Antibody changes against a biotin carboxyl carrier protein

The target is the acetyl-CoA carboxylase biotin carboxyl carrier protein subunit from an unclassified Roseovarius, possibly a single domain of it: MARTEITATVTGSVWEVPVSVGDSVLEGDELVVAEAMKMEIAIAATVSGTVVELRVAKDDEIEEGAVIAVIES

The starting antibody Fv, with heavy and light chains each numbered sequentially, is: VH: EVQLVQSGAELKKPGESLKISCKASGYSFTRERIVWVRQMPGEGLEWMGSILPSNSGSRYSLSFEGRVTFSVDKSTTTAYLQWSSLKVSDSAIYYCARRSRSVLLGGALDPWGQGTLVTVSS VL: DIVMTQSPSSLSASVGDRVTITCRASQSISNYLNWYQQKPGKAPKVLIYAASTLQSGIPSRFSGSGSGSHFTLTISSLQPEDFATYYCQEGGPVLPGTFGQGTKVEIK

Co-folded model of the target and the binder:
Amino acid sequence: MARTEITATVTGSVWEVPVSVGDSVLEGDELVVAEAMKMEIAIAATVSGTVVELRVAKDDEIEEGAVIAVIES
Amino acid sequence: EVQLVQSGAELKKPGESLKISCKASGYSFTRERIVWVRQMPGEGLEWMGSILPSNSGSRYSLSFEGRVTFSVDKSTTTAYLQWSSLKVSDSAIYYCARRSRSVLLGGALDPWGQGTLVTVSS
Amino acid sequence: DIVMTQSPSSLSASVGDRVTITCRASQSISNYLNWYQQKPGKAPKVLIYAASTLQSGIPSRFSGSGSGSHFTLTISSLQPEDFATYYCQEGGPVLPGTFGQGTKVEIK
Repeated sequence: MARTEITATVTGSVWEVPVSVGDSVLEGDELVVAEAMKMEIAIAATVSGTVVELRVAKDDEIEEGAVIAVIES
Repeated sequence: EVQLVQSGAELKKPGESLKISCKASGYSFTRERIVWVRQMPGEGLEWMGSILPSNSGSRYSLSFEGRVTFSVDKSTTTAYLQWSSLKVSDSAIYYCARRSRSVLLGGALDPWGQGTLVTVSS
Repeated sequence: DIVMTQSPSSLSASVGDRVTITCRASQSISNYLNWYQQKPGKAPKVLIYAASTLQSGIPSRFSGSGSGSHFTLTISSLQPEDFATYYCQEGGPVLPGTFGQGTKVEIK
């Protein structure tokens, strides 16, 4: 089983986390919605699989490049 | 088949409450947002807000915050739009639509319900 | 707030004409741009999603292009059934999910 780290594509704050650990996701599914530079940006799954870790919650600060989730395929 | 079926037309008086429904079928209801859209007579489409059924997390446009409430019933896969006190200016067609959870689909609204006509008159 | 501006607000054209409708966002929205057609008395339906992807079942005379803040819907050869109002819509997670004001297409 492969594990893929999903990293933040922006620096900002987490507005919403529309998934939970254990959810099945497809490539492209929204994992974390962040507020950055007066925009809301979706950080998406880069692979299909199961969410096995979520490292952020609503209102957390995140930095570009930080791991926010792990998908197991 | 993915469907959104809305409740029937309503004829109401100012000050009355109203709750209209949007029954979803054919997809994982809890995983995709329901968007509510208003269309006043002869006017364009207005985004009212959205609700994510899994956690009832709601977003409202500034024009509608405090004026309507979104809710869901996960056991019946039904979304609701509710007013506590209708005004004549609430007369419009109200649509529900499913927002794709995938960034690959651009957040497109598909499908749409057939619309619920709400008429508020004295 | 994101403002979505369509141009023109209305147009009249003949069957067979090429029609172009533009949509401009007040800030970059990447490819989170969707196009809808609404006929009188009917719910809107999606024509194009993610700026340029044709929805299943939509005739190939419809196409979309653009990215960032400038987008175009093109009808290559207008048909009588294309009399409708067309809306662009920002579909990303940005609040609100704003519609353009609409473009009414009338057949001469």

All structures and binding changes here are computed predictions, not observations.

Q: In round 1, how well does the antibody bind after heavy R33L + light S28G?

A: Probably far less well than before. Heavy R33, in CDR-H1, forms a salt bridge with target E16 that uncharged leucine cannot make, and contacts with target W15 and P18 also disappear. Light position 28, in CDR-L1, only grazes the target either way, so the lost bridge is the likelier cause. The starting sequence remains the working design.

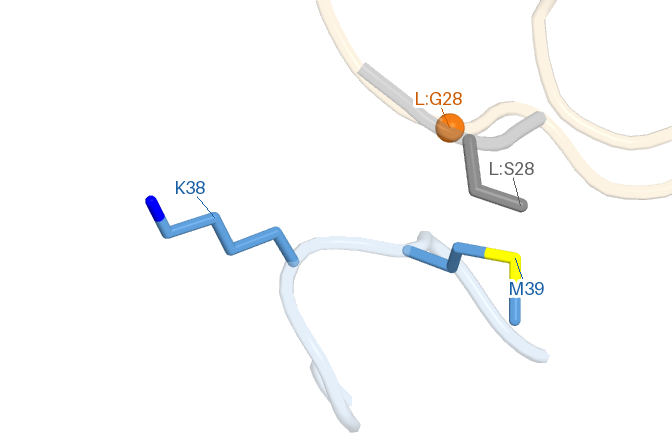
Light S28G near target K38 and M39, with the old binder overlaid on the new pose and, as in all close-ups, the old side chain gray, the new orange and the target blue. Each close-up shows one of several predicted models, with close polar atoms joined by dashes; the text goes by what most predictions agree on, which may be fewer bonds.

Q: Is round 2, heavy L104Q + light V94R, good or bad for binding?

A: Bad, by prediction. In CDR-H3, leucine rests against target G28, while polar glutamine only skims it. In CDR-L3, the new arginine keeps contact with target E40, reaches W15 and forms a salt bridge with E35. Despite those gains, the pair is dropped.

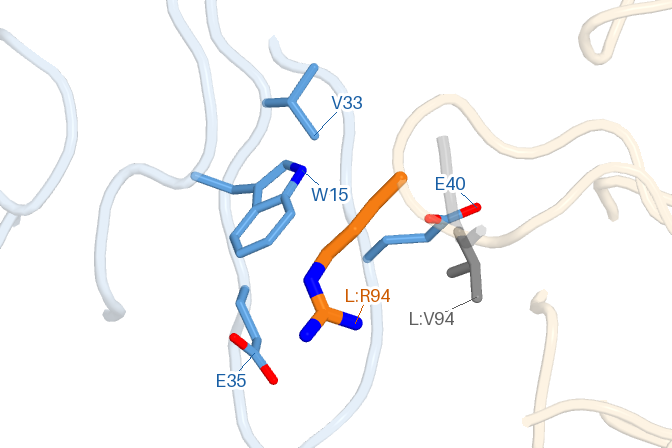
Light V94R with target W15, V33, E35 and E40, the old binder overlaid on the new pose.

Q: Does heavy R101H + heavy S102P + light Y32F make a worse binder than the working design in round 3?

A: Yes, it is expected to bind far worse, and it cannot be placed reliably on the target. Heavy R101 normally makes a salt bridge with target D29 and a backbone hydrogen bond with E30. Histidine is shorter and mostly neutral, and proline may distort CDR-H3, but the individual effects are unknown.

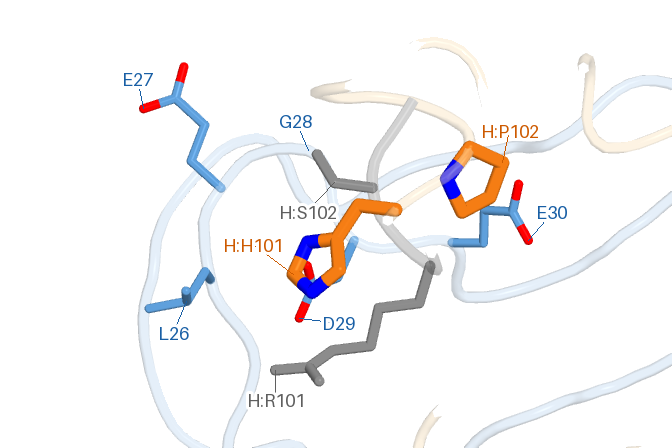
Heavy R101H + S102P near target L26 to E30, with the variant overlaid on the earlier design's pose.

Q: How does binding fare in round 4, after light L95R?

A: It is probably about the same. Both residues lie against target E40 and hydrogen-bond to it through their backbone, which needs no particular side chain. The added charge finds no salt bridge, and leucine stays.

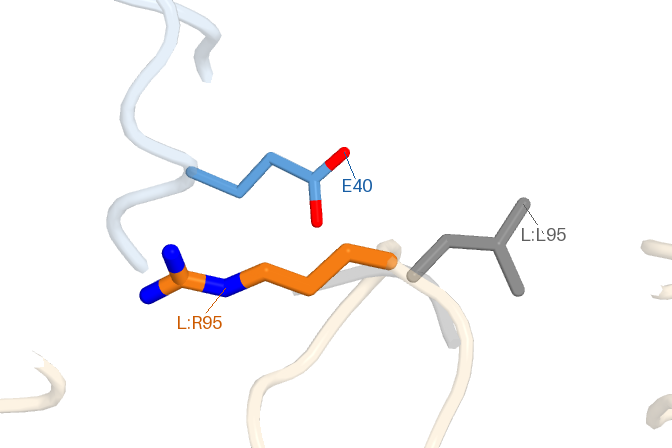
Light L95R beside target E40.

Q: Good or bad for binding in round 5: heavy S102N?

A: Good, the prediction says. Serine only brushes target G28 and D29. Asparagine settles against G28 and hydrogen-bonds to D29 and the backbone of E27. Its longer reach and amide group appear to suit this acidic loop, and it joins the working design.

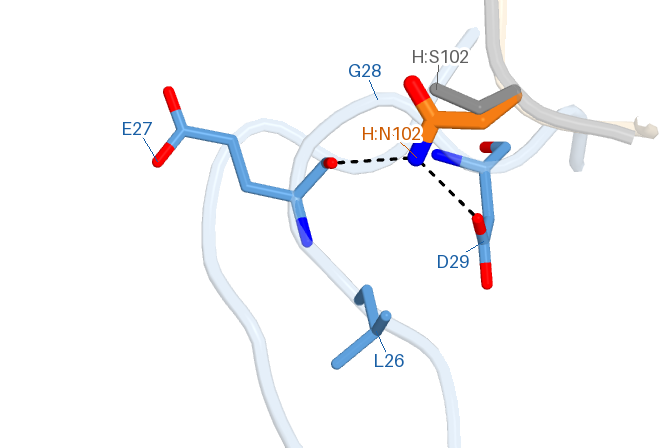
Heavy S102N beside target L26, E27, G28 and D29.

Q: In round 6, is heavy R101Y + heavy N102F a worse binder than the working design?

A: Yes, far worse in the model, with no dependable pose. Bulky rings replace the charge and the amide that engage target E27 to D29. They plausibly fit that polar loop poorly, though neither can be blamed alone.

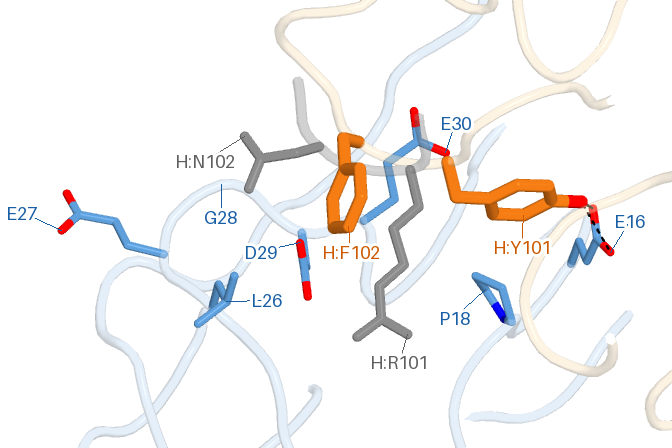
Heavy R101Y + N102F with target E16, P18 and L26 to E30.

Q: After heavy L52F + R101I + L104S in round 7, how well does the antibody bind?

A: Probably much less well. Heavy F52, in CDR-H2, still meets target P18, and heavy S104 loses an already faint contact. Heavy I101 keeps the backbone bond to target E30 but gives up the D29 salt bridge, a likely part of the cost. None of these is kept.

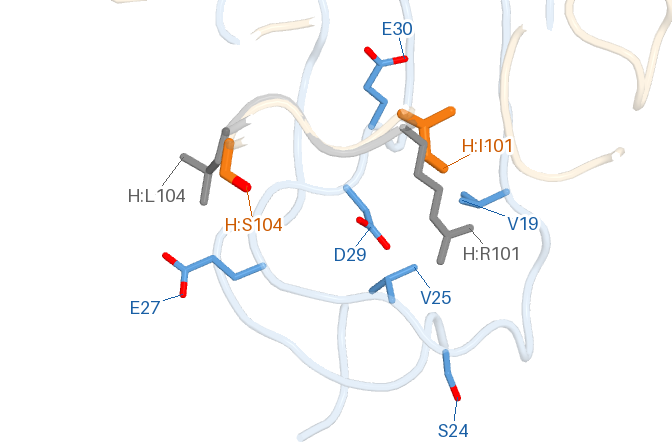
Heavy R101I + L104S with target V19, S24, V25, E27, D29 and E30.

Q: Is heavy N55D good or bad for binding in round 8?

A: It is predicted to be bad. Asparagine sits at the edge of target E16, whereas aspartate makes no lasting contact, perhaps because the two acids repel. A salt bridge between heavy R59 and target E40 also goes. Asparagine stays.

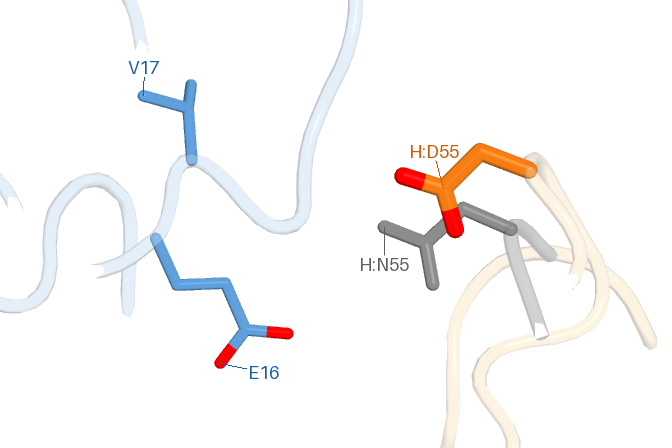
Heavy N55D near target E16 and V17.

Q: Does round 9, heavy L52I, bind worse than the working design?

A: Yes, far worse by prediction. Both isomers lie against target P18. The bridge from heavy R59 to target E40 is lost, while light V94 gains contact with target W15 and V33. These shifts do not readily explain so large a drop, and leucine is retained.

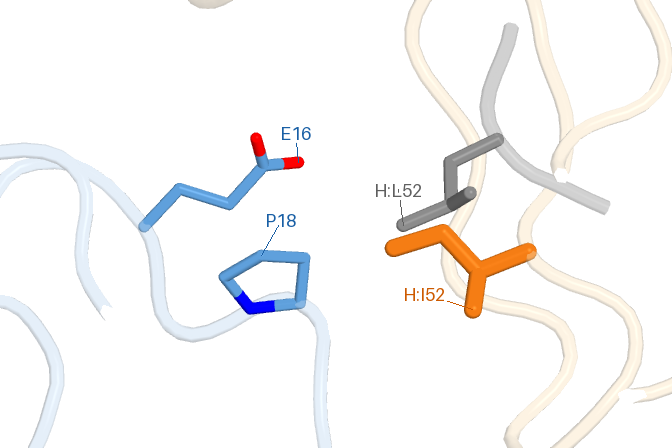
Heavy L52I with target E16 and P18.

Q: How well does the antibody bind in round 10, after heavy S54W + heavy G57S + light P93G?

A: Probably better than before. In CDR-H2, S57 adds a hydrogen bond to target E16, and the larger W54 just reaches target V17 and S20. Light position 93 remains loosely against target E40 to A42, and heavy R31 gains a hydrogen bond to the target's P18 backbone. The credit cannot be divided, and all three enter the working design.

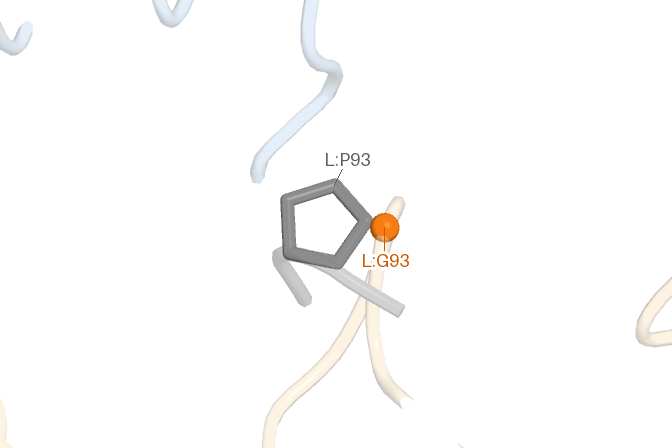
Light P93G, with the old binder overlaid on the new pose and no target residue close enough to draw.

Q: Good or bad for binding in round 11: heavy W54S + R101L + N102S?

A: Very bad, as modelled. Heavy L101 keeps the backbone bond to target E30 but loses the D29 salt bridge and a hydrogen bond to the S24 backbone. Heavy S102 gives up asparagine's hydrogen bonds, and heavy S54 only grazes target P18. Losing both polar links to D29 probably hurts, and the set is dropped.

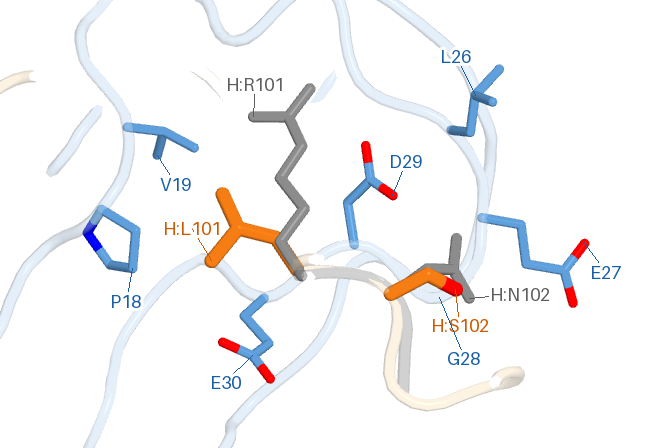
Heavy R101L + N102S with target P18, V19 and L26 to E30.

Q: In round 12, does heavy S28D leave the antibody worse than the working design?

A: No, it is expected to bind about the same. Neither residue at this CDR-H1 position makes lasting contact with the target, which likely explains why an extra negative charge is tolerated. Serine stays.

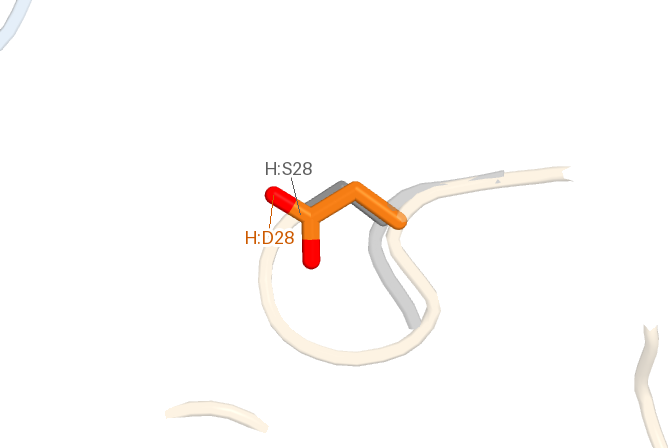
Heavy S28D, with no target residue close enough to draw.

Q: After heavy R33T + L104T in round 13, how well does the antibody bind?

A: Probably far less well. In the working design, heavy R33 bridges both target E16 and E30, and short, neutral threonine reaches neither. Heavy T104 also loosens the contact with target G28. A new hydrogen bond from heavy N55 to target E16 does not rescue the pair.

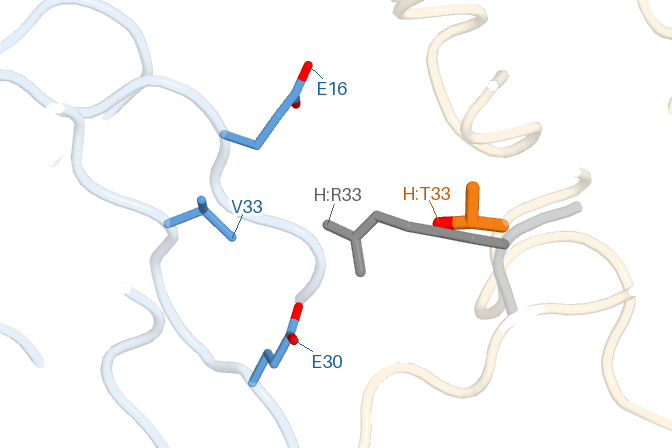
Heavy R33T with target E16, E30 and V33.

Q: Is round 14, heavy R33S, good or bad for binding?

A: Very bad, according to the prediction. Serine loses the salt bridges to target E16 and E30, and heavy R31 loses its bond to the target's P18 backbone. This lone change shows that giving up R33 can by itself cause a large predicted loss, so arginine stays.

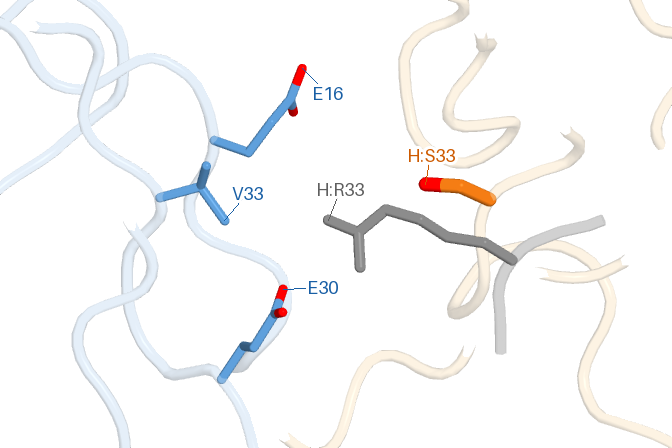
Heavy R33S with target E16, E30 and V33.

Q: Is the antibody a worse binder than the working design after heavy R33K + S58G in round 15?

A: Yes, it is computed to bind far worse. Lysine keeps the bridge to target E16 but trades E30 for E40, while heavy G58 loses a faint touch on target W15. Charge alone may not suffice: arginine's broad tip may be needed to span E16 and E30, though the glycine could also contribute. Both are dropped.

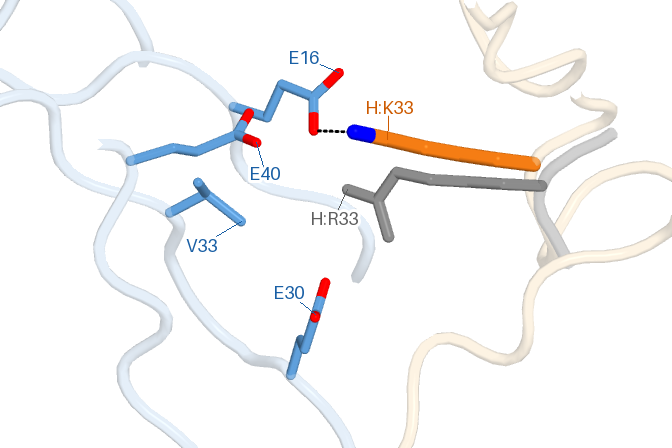
Heavy R33K with target E16, E30, V33 and E40.

Q: How does binding fare in round 16, after heavy S57F + light G93I?

A: It is probably weaker. Phenylalanine lies against target W15 and E16 but cannot keep serine's hydrogen bond to E16. Light I93 withdraws from target I41 and A42, and heavy V103 loses target A44. The added hydrophobic contact seems not to offset these losses, so neither change is kept.

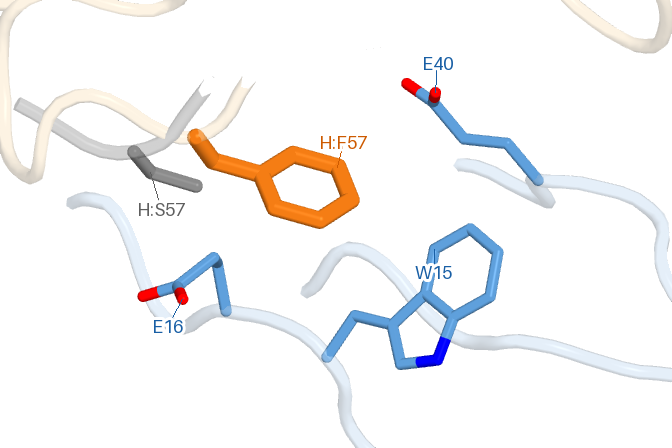
Heavy S57F with target W15, E16 and E40.

Q: Good or bad for binding in round 17: heavy N102H + heavy V103T + light G93M?

A: Very bad, by prediction. Histidine still hydrogen-bonds to target D29 but loses E27 and G28. Threonine keeps the backbone bond to target G28 and adds another hydrogen bond there, yet leaves A44 for E30. Methionine only skims target E40. A poorer CDR-H3 fit is a plausible cause, and the working design stands.

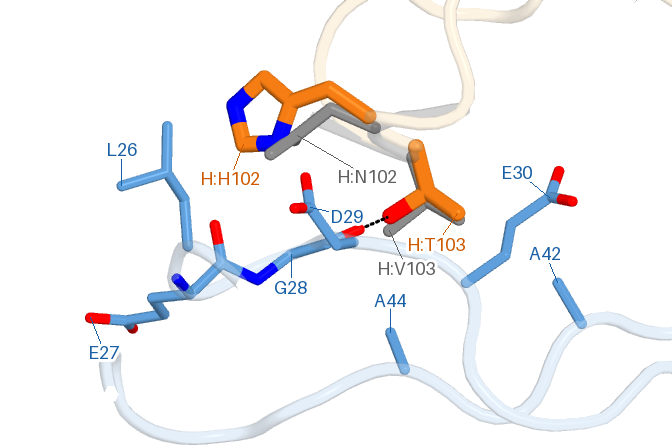
Heavy V103T + N102H with target L26 to E30, A42 and A44.

Q: In round 18, does heavy E32D + S57R make a worse binder than the working design?

A: No, it is predicted to bind better. Heavy R57 lies along target W15 and K58 and hydrogen-bonds to the W15 backbone, while heavy N55 takes over the bond to target E16. Heavy position 32 has no lasting contact either way, so arginine is the likelier contributor, despite the like charge of K58 nearby. Both changes are kept.

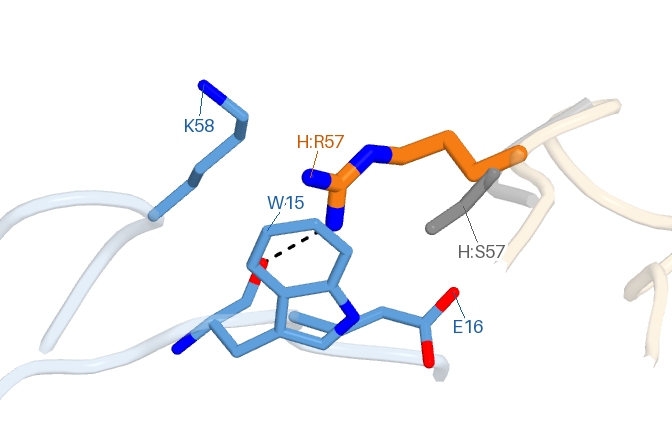
Heavy S57R with target W15, E16 and K58.

Q: Which design is best overall?

A: The round 18 design, which carries heavy E32D + S54W + G57R + S102N and light P93G. It has a confidently modelled interface and is predicted to bind far better than the start.

Its sequence is: VH: EVQLVQSGAELKKPGESLKISCKASGYSFTRDRIVWVRQMPGEGLEWMGSILPWNSRSRYSLSFEGRVTFSVDKSTTTAYLQWSSLKVSDSAIYYCARRSRNVLLGGALDPWGQGTLVTVSS VL: DIVMTQSPSSLSASVGDRVTITCRASQSISNYLNWYQQKPGKAPKVLIYAASTLQSGIPSRFSGSGSGSHFTLTISSLQPEDFATYYCQEGGGVLPGTFGQGTKVEIK

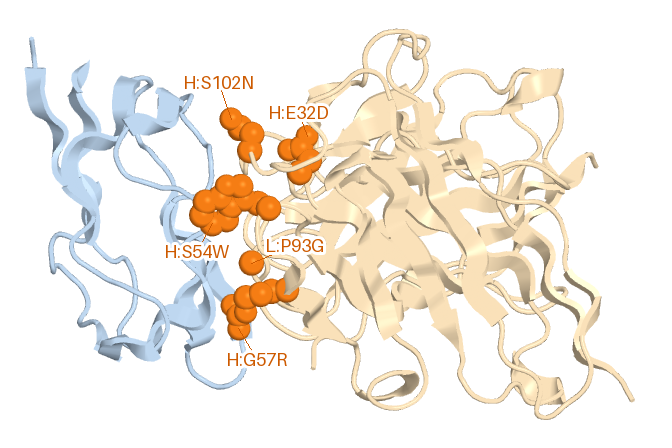
The final complex, with the target pale blue, the binder pale orange and side chains that differ from the start as orange spheres.

Q: What does this target want from a binder?

A: The predictions favor well-placed arginines against its acidic surface. Heavy R33 spans target E16 and E30, and heavy R101 pairs with D29. Every variant replacing either fares far worse, although only R33 is changed alone. Heavy R31, R59 and R99 add bridges to target D23, E35 and E40, and E30, respectively.

Along the target's E27 to E30 loop, they favor an amide at heavy 102, followed by hydrophobic V103 and L104. In CDR-H2, the best design has L52 and W54 against target P18, neutral N55 beside E16 and long, hydrogen-bonding R57 along W15. Light G93 and V94 hold target I41 and E40 through backbone bonds.

They disfavor aspartate at heavy 55 and isoleucine at heavy 52, and possibly rings at heavy 102 or bulky hydrophobic side chains at light 93. Simply adding positive charge, as at light 94 or 95, brings no predicted gain in the variants tried, so placement appears to matter as much as charge.